# A minibinder for 2-C-methyl-D-erythritol 4-phosphate cytidylyltransferase

Our target is 2-C-methyl-D-erythritol 4-phosphate cytidylyltransferase from Bacteroidota, an enzyme that helps make isoprenoid precursors. The site centres on the end of a helix, the following loop and the start of a strand.

Here is the target: MNADLPKQFHLLQGKPVLMHSIEAFAGSAMSPEIIIVLNADFHSYWKELCVQHNFFIPHQLIAGGTERFHSVKNALDCISPGESLIAVHDAVRPVITDELITRCYNEAEVKGSVIPVTESRDSLRIIRGSGTEALSRADILIVQTPQVFRGDVLKEAYQQTFSSVFTDDASVVEKAGFRISTTAGAPSNIKITYPEDLAIATLYLGMKA

And here is our starting binder, 67 residues long: PSRSESERDREGRRGQARMTGRETRRQARALAWAREILEDNPDLSPEERARVLKFLEREGLLDRFLQ

The two are predicted to dock like this:
């Protein structure tokens, strides 16, 4: 595979990372309808991969936009106004569990907006000019996905104009004036970022089996 | 990124009725996805096309797909 290939198409245990992520949701107790947002240049390639891997889990395929914000907004425009819960999940988090998916949906139904978080395993510092300062680890949360929202809340929040301060869906929703609740994430719910993460994800998938 | 929709319009009715509604939507999505693959990728090999049709047959959707 080309080294410039987006990470969601890299193989994890012989299958594209994105397929693992989709399978986790499709096989979950929530069994949600699935929308995949990809740069339009990769739509034919994705369909070819699906045939090659006998991967026919039903889903919609939507063209991505300029920024992540625009890609999510494009997907939201395809969802019926009456949908009660919408989850946004990183394509490159393939080790997500049924328990975490289900818990995020259930808590969002009650609380409106829920994101999974973990605490840092390591001490943290913030850059201040030419130096650094220690941060209180107890005050810092590391954000994961799926981020789950009531549909009306998420759609309303995405009517805002894009801003570079938006780092995740929670930041968009929070800026629109809605409270964000947290739930415990999982150390195993890693985002595939570096080549080594494929080996780490393989280990975690073996533990689920 | 992956996204999902809630099954919110499921009724408080019997599980068979609720499952039928979800099953109908899932079947419609499967048909639409299969059509999109075959129509938008004309260069698929005969073997690759057969995989799509075999999936539809296994799901009981081949007749609906062929009309």
């Amino acid at each position: 595979m080309n080294a410039d290939l987006p990470k969601q198409f890299h193989l994890l245990q012989g299958k594209p990372v994105l397929m693992h992520s989709i399978e986790a949701f499709a096989g979950s107790a929530m069994s949600p309808e699935i929308i995949i947002v990809l740069n339009a240049d990769f739509h034919s390639y994705w369909k070819e991969l699906c045939v090659q891997h006998n991967f026919f889990i039903p889903h919609q395929l939507i063209a991505g936009g300029t920024e992540r914000f625009h890609s999510v907004k494009n997907a939201l425009d395809c969802i019926s106004p009456g949908e009660s819960l919408i989850a946004v999940h990183d394509a490159v988090r393939p080790v997500i569990t049924d328990e975490l998916i289900t818990r995020c949906y259930n808590e969002a139904e009650v609380k409106g907006s829920v994101i999974p978080v973990t605490e840092s395993r390591d001490s943290l510092r913030i850059i201040r000019g030419s130096g650094t300062e220690a941060l209180s680890r107890a005050d810092i949360l590391i954000v994961q996905t799926p981020q789950v929202f009531r549909g009306d809340v998420l759609k309303e929040a995405y009517q805002q104009t894009f801003s570079s301060v938006f780092t995740d869906d929670a930041s968009v929703v929070e800026k629109a004036g809605f409270r964000i609740s947290t739930t415990a994430g999982a150390p195993s719910n890693i985002k595939i970022t570096y080549p080594e993460d494929l080996a780490i994800a393989t280990l975690y998938l073996g533990m689920k089996a | 990124p992956s996204r999902s929709e809630s099954e919110r319009d499921r009724e408080g009715r019997r599980g068979q009725a609720r499952m039928t509604g979800r099953e109908t939507r899932r079947q419609a999505r499967a048909l639409a996805w299969a059509r999109e693959i075959l129509e938008d990728n004309p260069d698929l090999s005969p073997e690759e096309r057969a995989r799509v049709l075999k999936f539809l047959e296994r799901e009981g959707l081949l007749d609906r797909f062929l009309q």

The binder's first helix lays W33 against target W46, K47, H59 and L61, and forms salt bridges to target E33 and K47. Its second helix covers target V51 and F56. Every structure and outcome we discuss is computed, and none has been measured. We compare each mutant with the current lead, initially this starting design.

## The first helix and the amino terminus

We begin with R26A and I37V, both in the first helix, and predicted affinity is lower. Originally, R26 grazes target P58 while I37 rests against target K47 and F56; the mutant has no reliable pose. Valine may be too short to fill isoleucine's place, but we cannot separate the two changes.

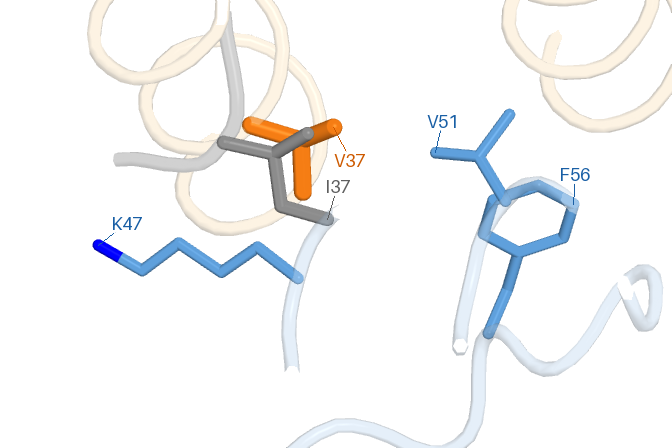
I37V beside target K47, V51 and F56, with the old side chain gray, the new one orange and target residues blue. Only one of the repeated predictions is pictured each time, with dashes for its possible hydrogen bonds; only those that persist from model to model count as bonds in the text.

Next come R3F, in the opening loop, and E5K, early in the helix. Predicted affinity is about the same. Their faint contacts with target E33 and L85 disappear and the binder sits differently, suggesting that neither contact matters much. We keep the starting design.

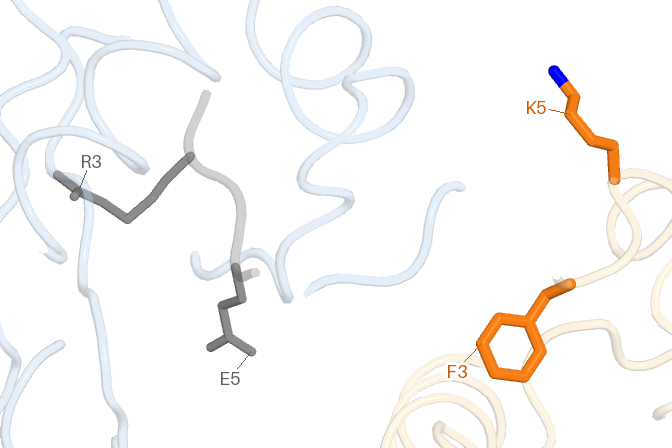
R3F and E5K, with the old binder laid onto the new pose and no target residue close enough to draw.

S2P and S6A, in the same stretch, leave predicted affinity essentially unchanged. Position 2 stops brushing target I34, I35 and A87, and position 6 has no lasting contact either way. The pose shifts and binder R22 gains a hydrogen bond to the backbone of target M30, without evident benefit.

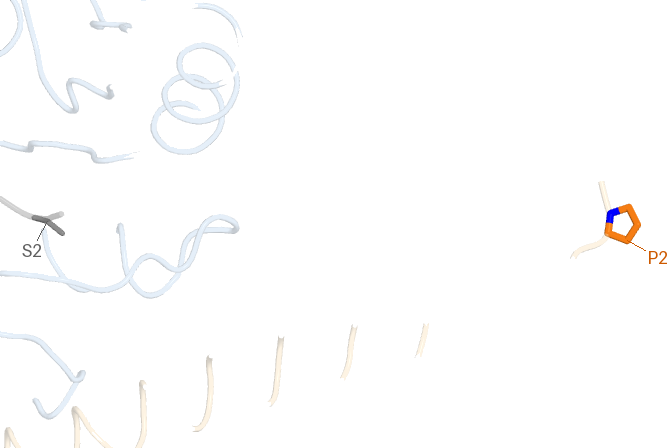
S2P, with the old binder laid onto the new pose and no target residue nearby.

With E5D and R25M in the first helix, predicted affinity falls. In the current lead, E5 only grazes target L85, whereas R25 forms a salt bridge with target E33. The mutant cannot be placed confidently. Methionine has no charge to offer that glutamate, making R25M the likelier cause.

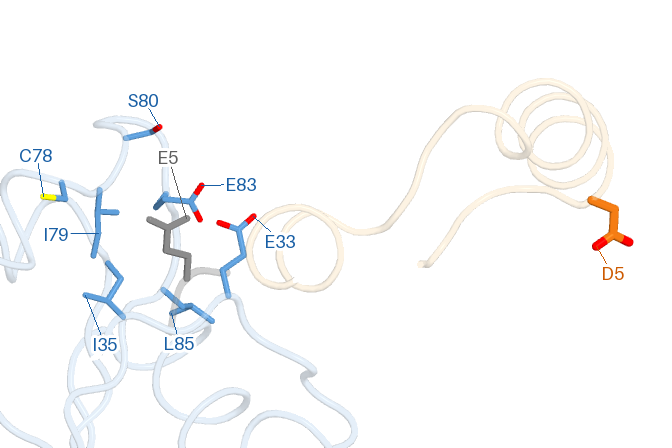
E5D, laid onto the earlier pose, near target residues including E33, E83 and L85.

Now take S6E and E36K, at opposite ends of that helix: predicted affinity is lower. Beforehand, S6 has no stable partner and E36 lightly touches target K47; afterwards, the pose is uncertain. Repulsion between two lysines is plausible, although S6E may contribute. The starting design remains the current lead.

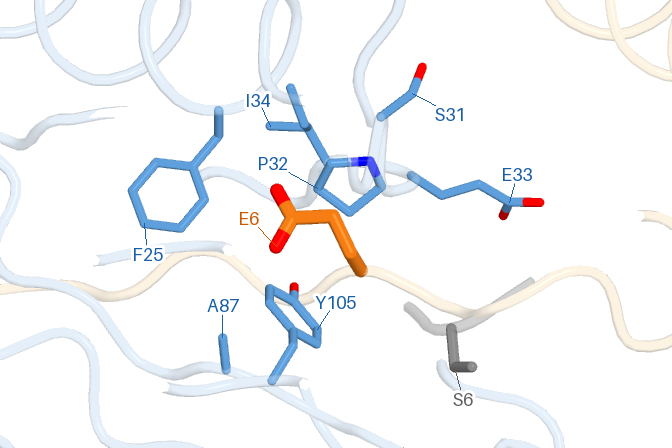
S6E, laid onto the earlier pose, near target residues including S31, P32 and E33.

## The second and third helices

V52P in the second helix and F65Y in the third give higher predicted affinity, and this mutant becomes the current lead. Proline lies against target F56, as valine does, and position 65 makes no steady contact with either ring.

Elsewhere, binder W33 now also reaches target F56, and binder R22 hydrogen-bonds to the backbone of target M30. We have seen that bond appear without a gain, so snugger packing around F56 is the more attractive inference. Neither change can take the credit alone.

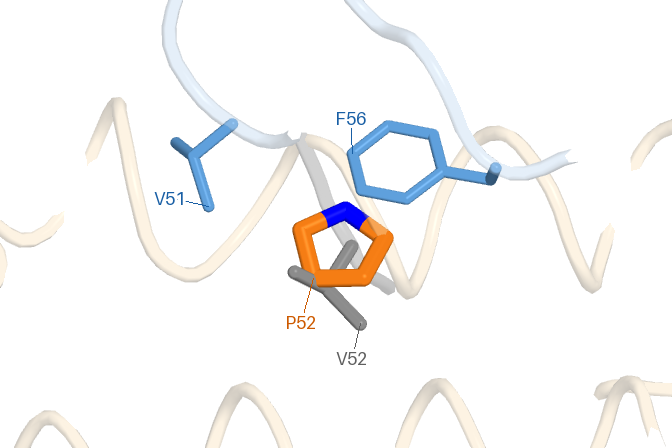
V52P beside target V51 and F56.

## The first helix and its flanking loops

Our next mutant pairs R3K with D40L, at the end of the first helix. Predicted affinity drops sharply. In the current lead, R3 merely skims target E83, L85 and Y105, while D40 forms a salt bridge with target K47. No dependable pose emerges for the mutant. Since position 3 has already tolerated phenylalanine, we suspect the loss of aspartate's negative charge.

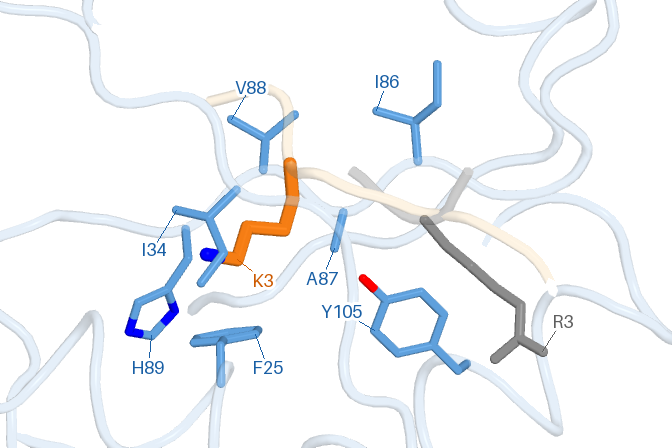
R3K, laid onto the earlier pose, near target residues including F25, I34 and Y105.

G15V in the first helix comes with N41L in the loop after it. Predicted affinity is much higher, and we carry both forward in the current lead. Position 15 has no persistent contact before or after. At position 41, however, asparagine only brushes target K47 and E48, whereas leucine packs against both.

Those charged residues have hydrocarbon stems, which can suit a nonpolar neighbour. Valine might also stiffen the helix relative to glycine, so the contacts point to N41L without isolating it.

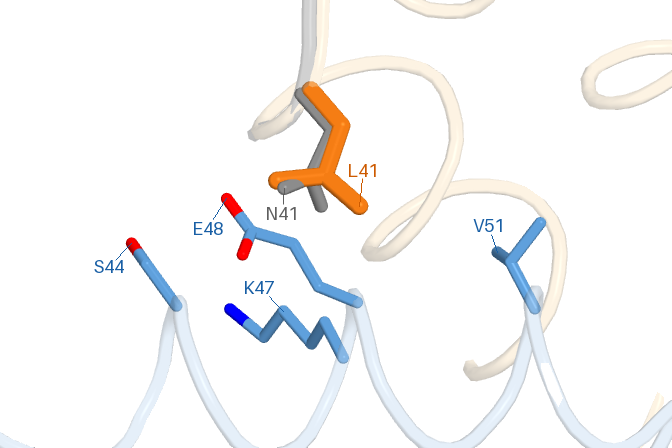
N41L beside target S44, K47, E48 and V51.

## Helical positions outside the contact patch

For R18N and G21P, midway along the first helix, predicted affinity hardly moves. Neither position engages the target steadily in either design, though the pose shifts. Proline often disrupts a helix, and the contacts do not explain why it is tolerated here.

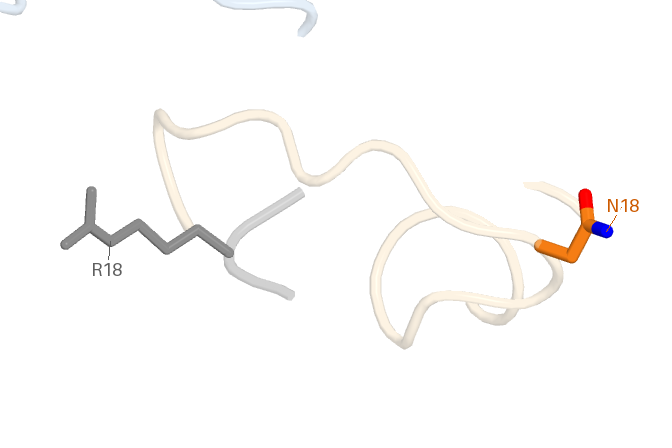
R18N, with the old binder laid onto the new pose and no target residue nearby.

E5R in the first helix and E57D in the second yield similar predicted affinity to the current lead. The pose shifts, but old and new side chains alike lack a regular target partner, which may be why even a charge reversal matters little.

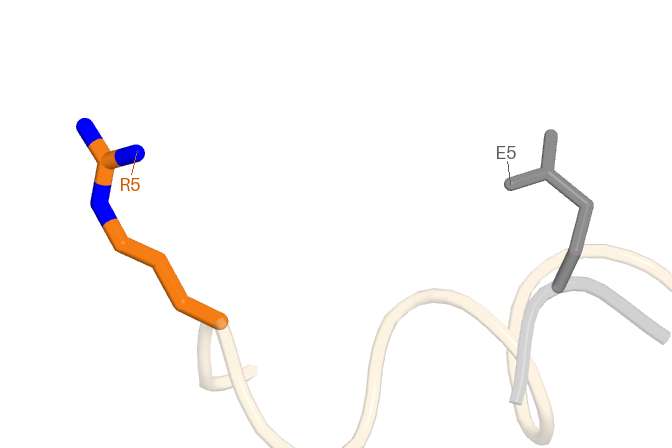
E5R, with the old binder laid onto the new pose and no target residue in view.

Then we have R10A and E11L in the first helix, and predicted affinity stays level. Two charged side chains become nonpolar, with no sustained target contact before or after. None of these three pairs is carried forward.

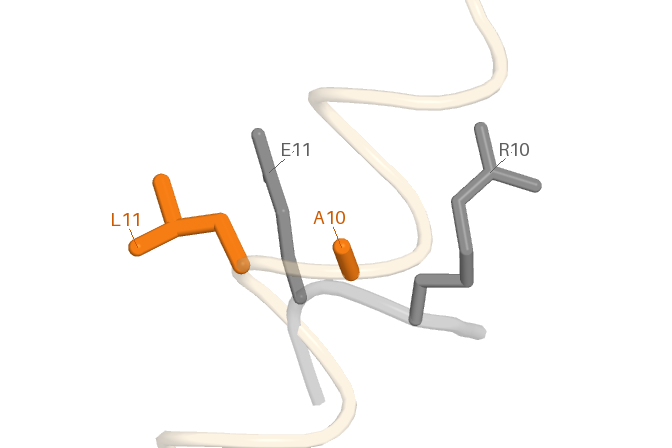
R10A and E11L, with no target residue close enough to draw.

## Around target F56 and P58

W33K and F55V, in the binder's first and second helices, make predicted affinity much lower. In the current lead, W33 spans target W46, K47, F56, H59 and L61, and binder F55 leans on target F56. The mutant has no trustworthy pose. Losing two aromatic rings probably strips away much of the packing, and the new lysine may repel target K47.

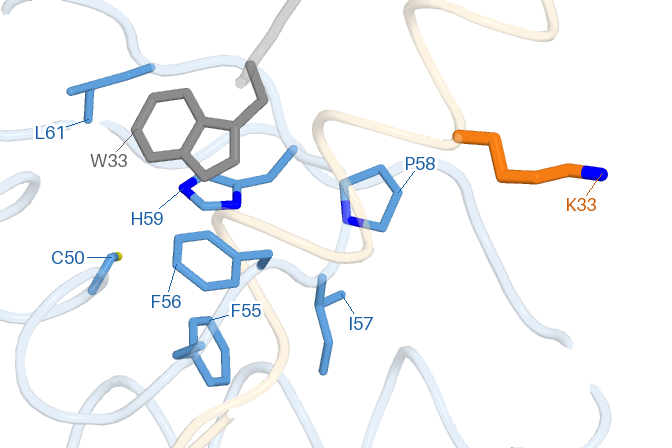
W33K, laid onto the earlier pose, near target residues including F56, H59 and L61.

With A30Y and P52M, in the same two helices, predicted affinity falls steeply. Compact A30 and P52 sit against target P58 and F56 respectively, and with their replacements the binder cannot be placed reliably. Either larger side chain could crowd a close fit.

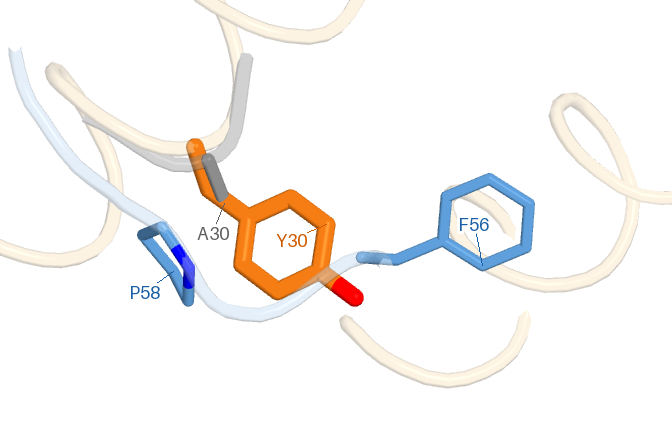
A30Y beside target F56 and P58.

R51D and E59H, both in the second helix, bring far lower predicted affinity. Binder R51 hydrogen-bonds to the backbone of target V51 and Q52 and lies against target V51 and F56, while E59 has no stable contact. The mutant's pose is unresolved. Aspartate has neither arginine's reach nor its hydrogen-bond donors, so R51D is the stronger suspect.

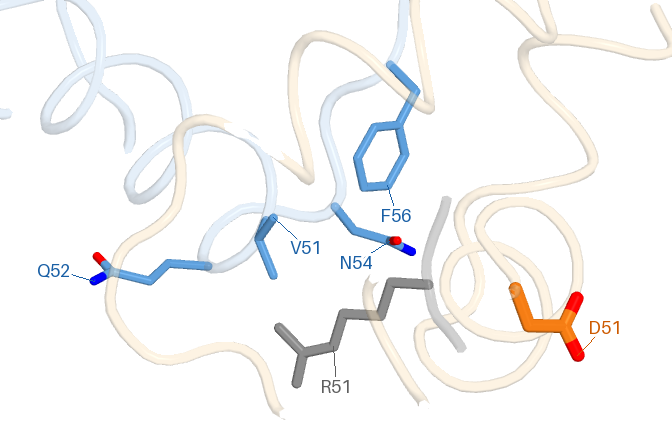
R51D, laid onto the earlier pose, near target V51, Q52, N54 and F56.

Back in the first helix, R26S and R29M lower predicted affinity. R26 rests on target P58, which serine scarcely reaches. Methionine keeps R29's contacts with target P58 and H59 but trades target Q60 for E33. Thinner coverage of this loop and strand may explain the loss, through either change. The current lead stands.

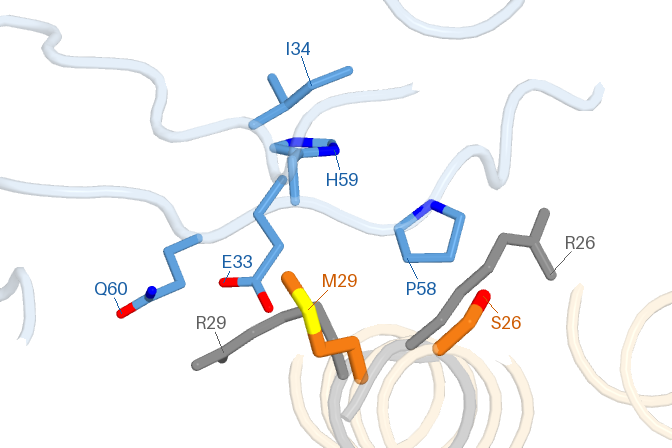
R29M and R26S beside target E33, I34, P58, H59 and Q60.

## The interface as a whole

The best design overall carries G15V, N41L, V52P and F65Y. Its modelled interface is confident, and its predicted affinity is much higher than the starting design's.

Here is its sequence: PSRSESERDREGRRVQARMTGRETRRQARALAWAREILEDLPDLSPEERARPLKFLEREGLLDRYLQ

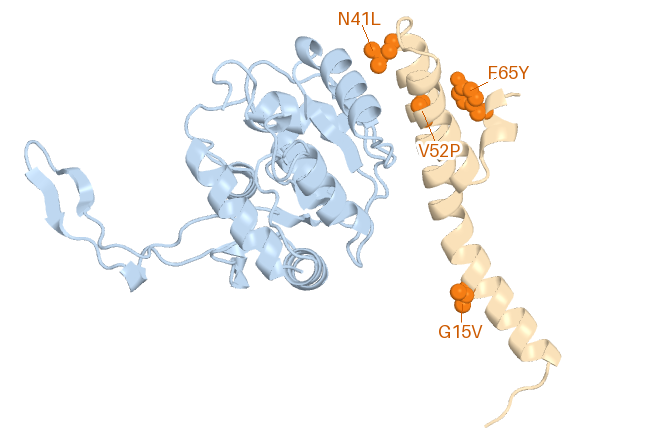
The final complex, with the target pale blue, the binder pale orange and side chains that differ from the start as orange spheres.

So what does this target want? Remembering that every change comes paired with another, the predictions favor a nonpolar cluster around target F56: aromatic rings at binder positions 33 and 55, isoleucine at 37 and compact proline at 52. Over target P58, they favor a small residue at binder position 30, with long arginines at 26 and 29.

Around target K47, they favor acidic side chains at binder positions 36 and 40, with leucine alongside at 41. Binder R25 supplies a positive charge for target E33, and binder R51 offers hydrogen bonds to the backbone of target V51 and Q52.

The predictions argue against removing those charges, shrinking the aromatic rings or adding bulk at binder positions 30 and 52, and they show little reward for reworking the binder's amino terminus.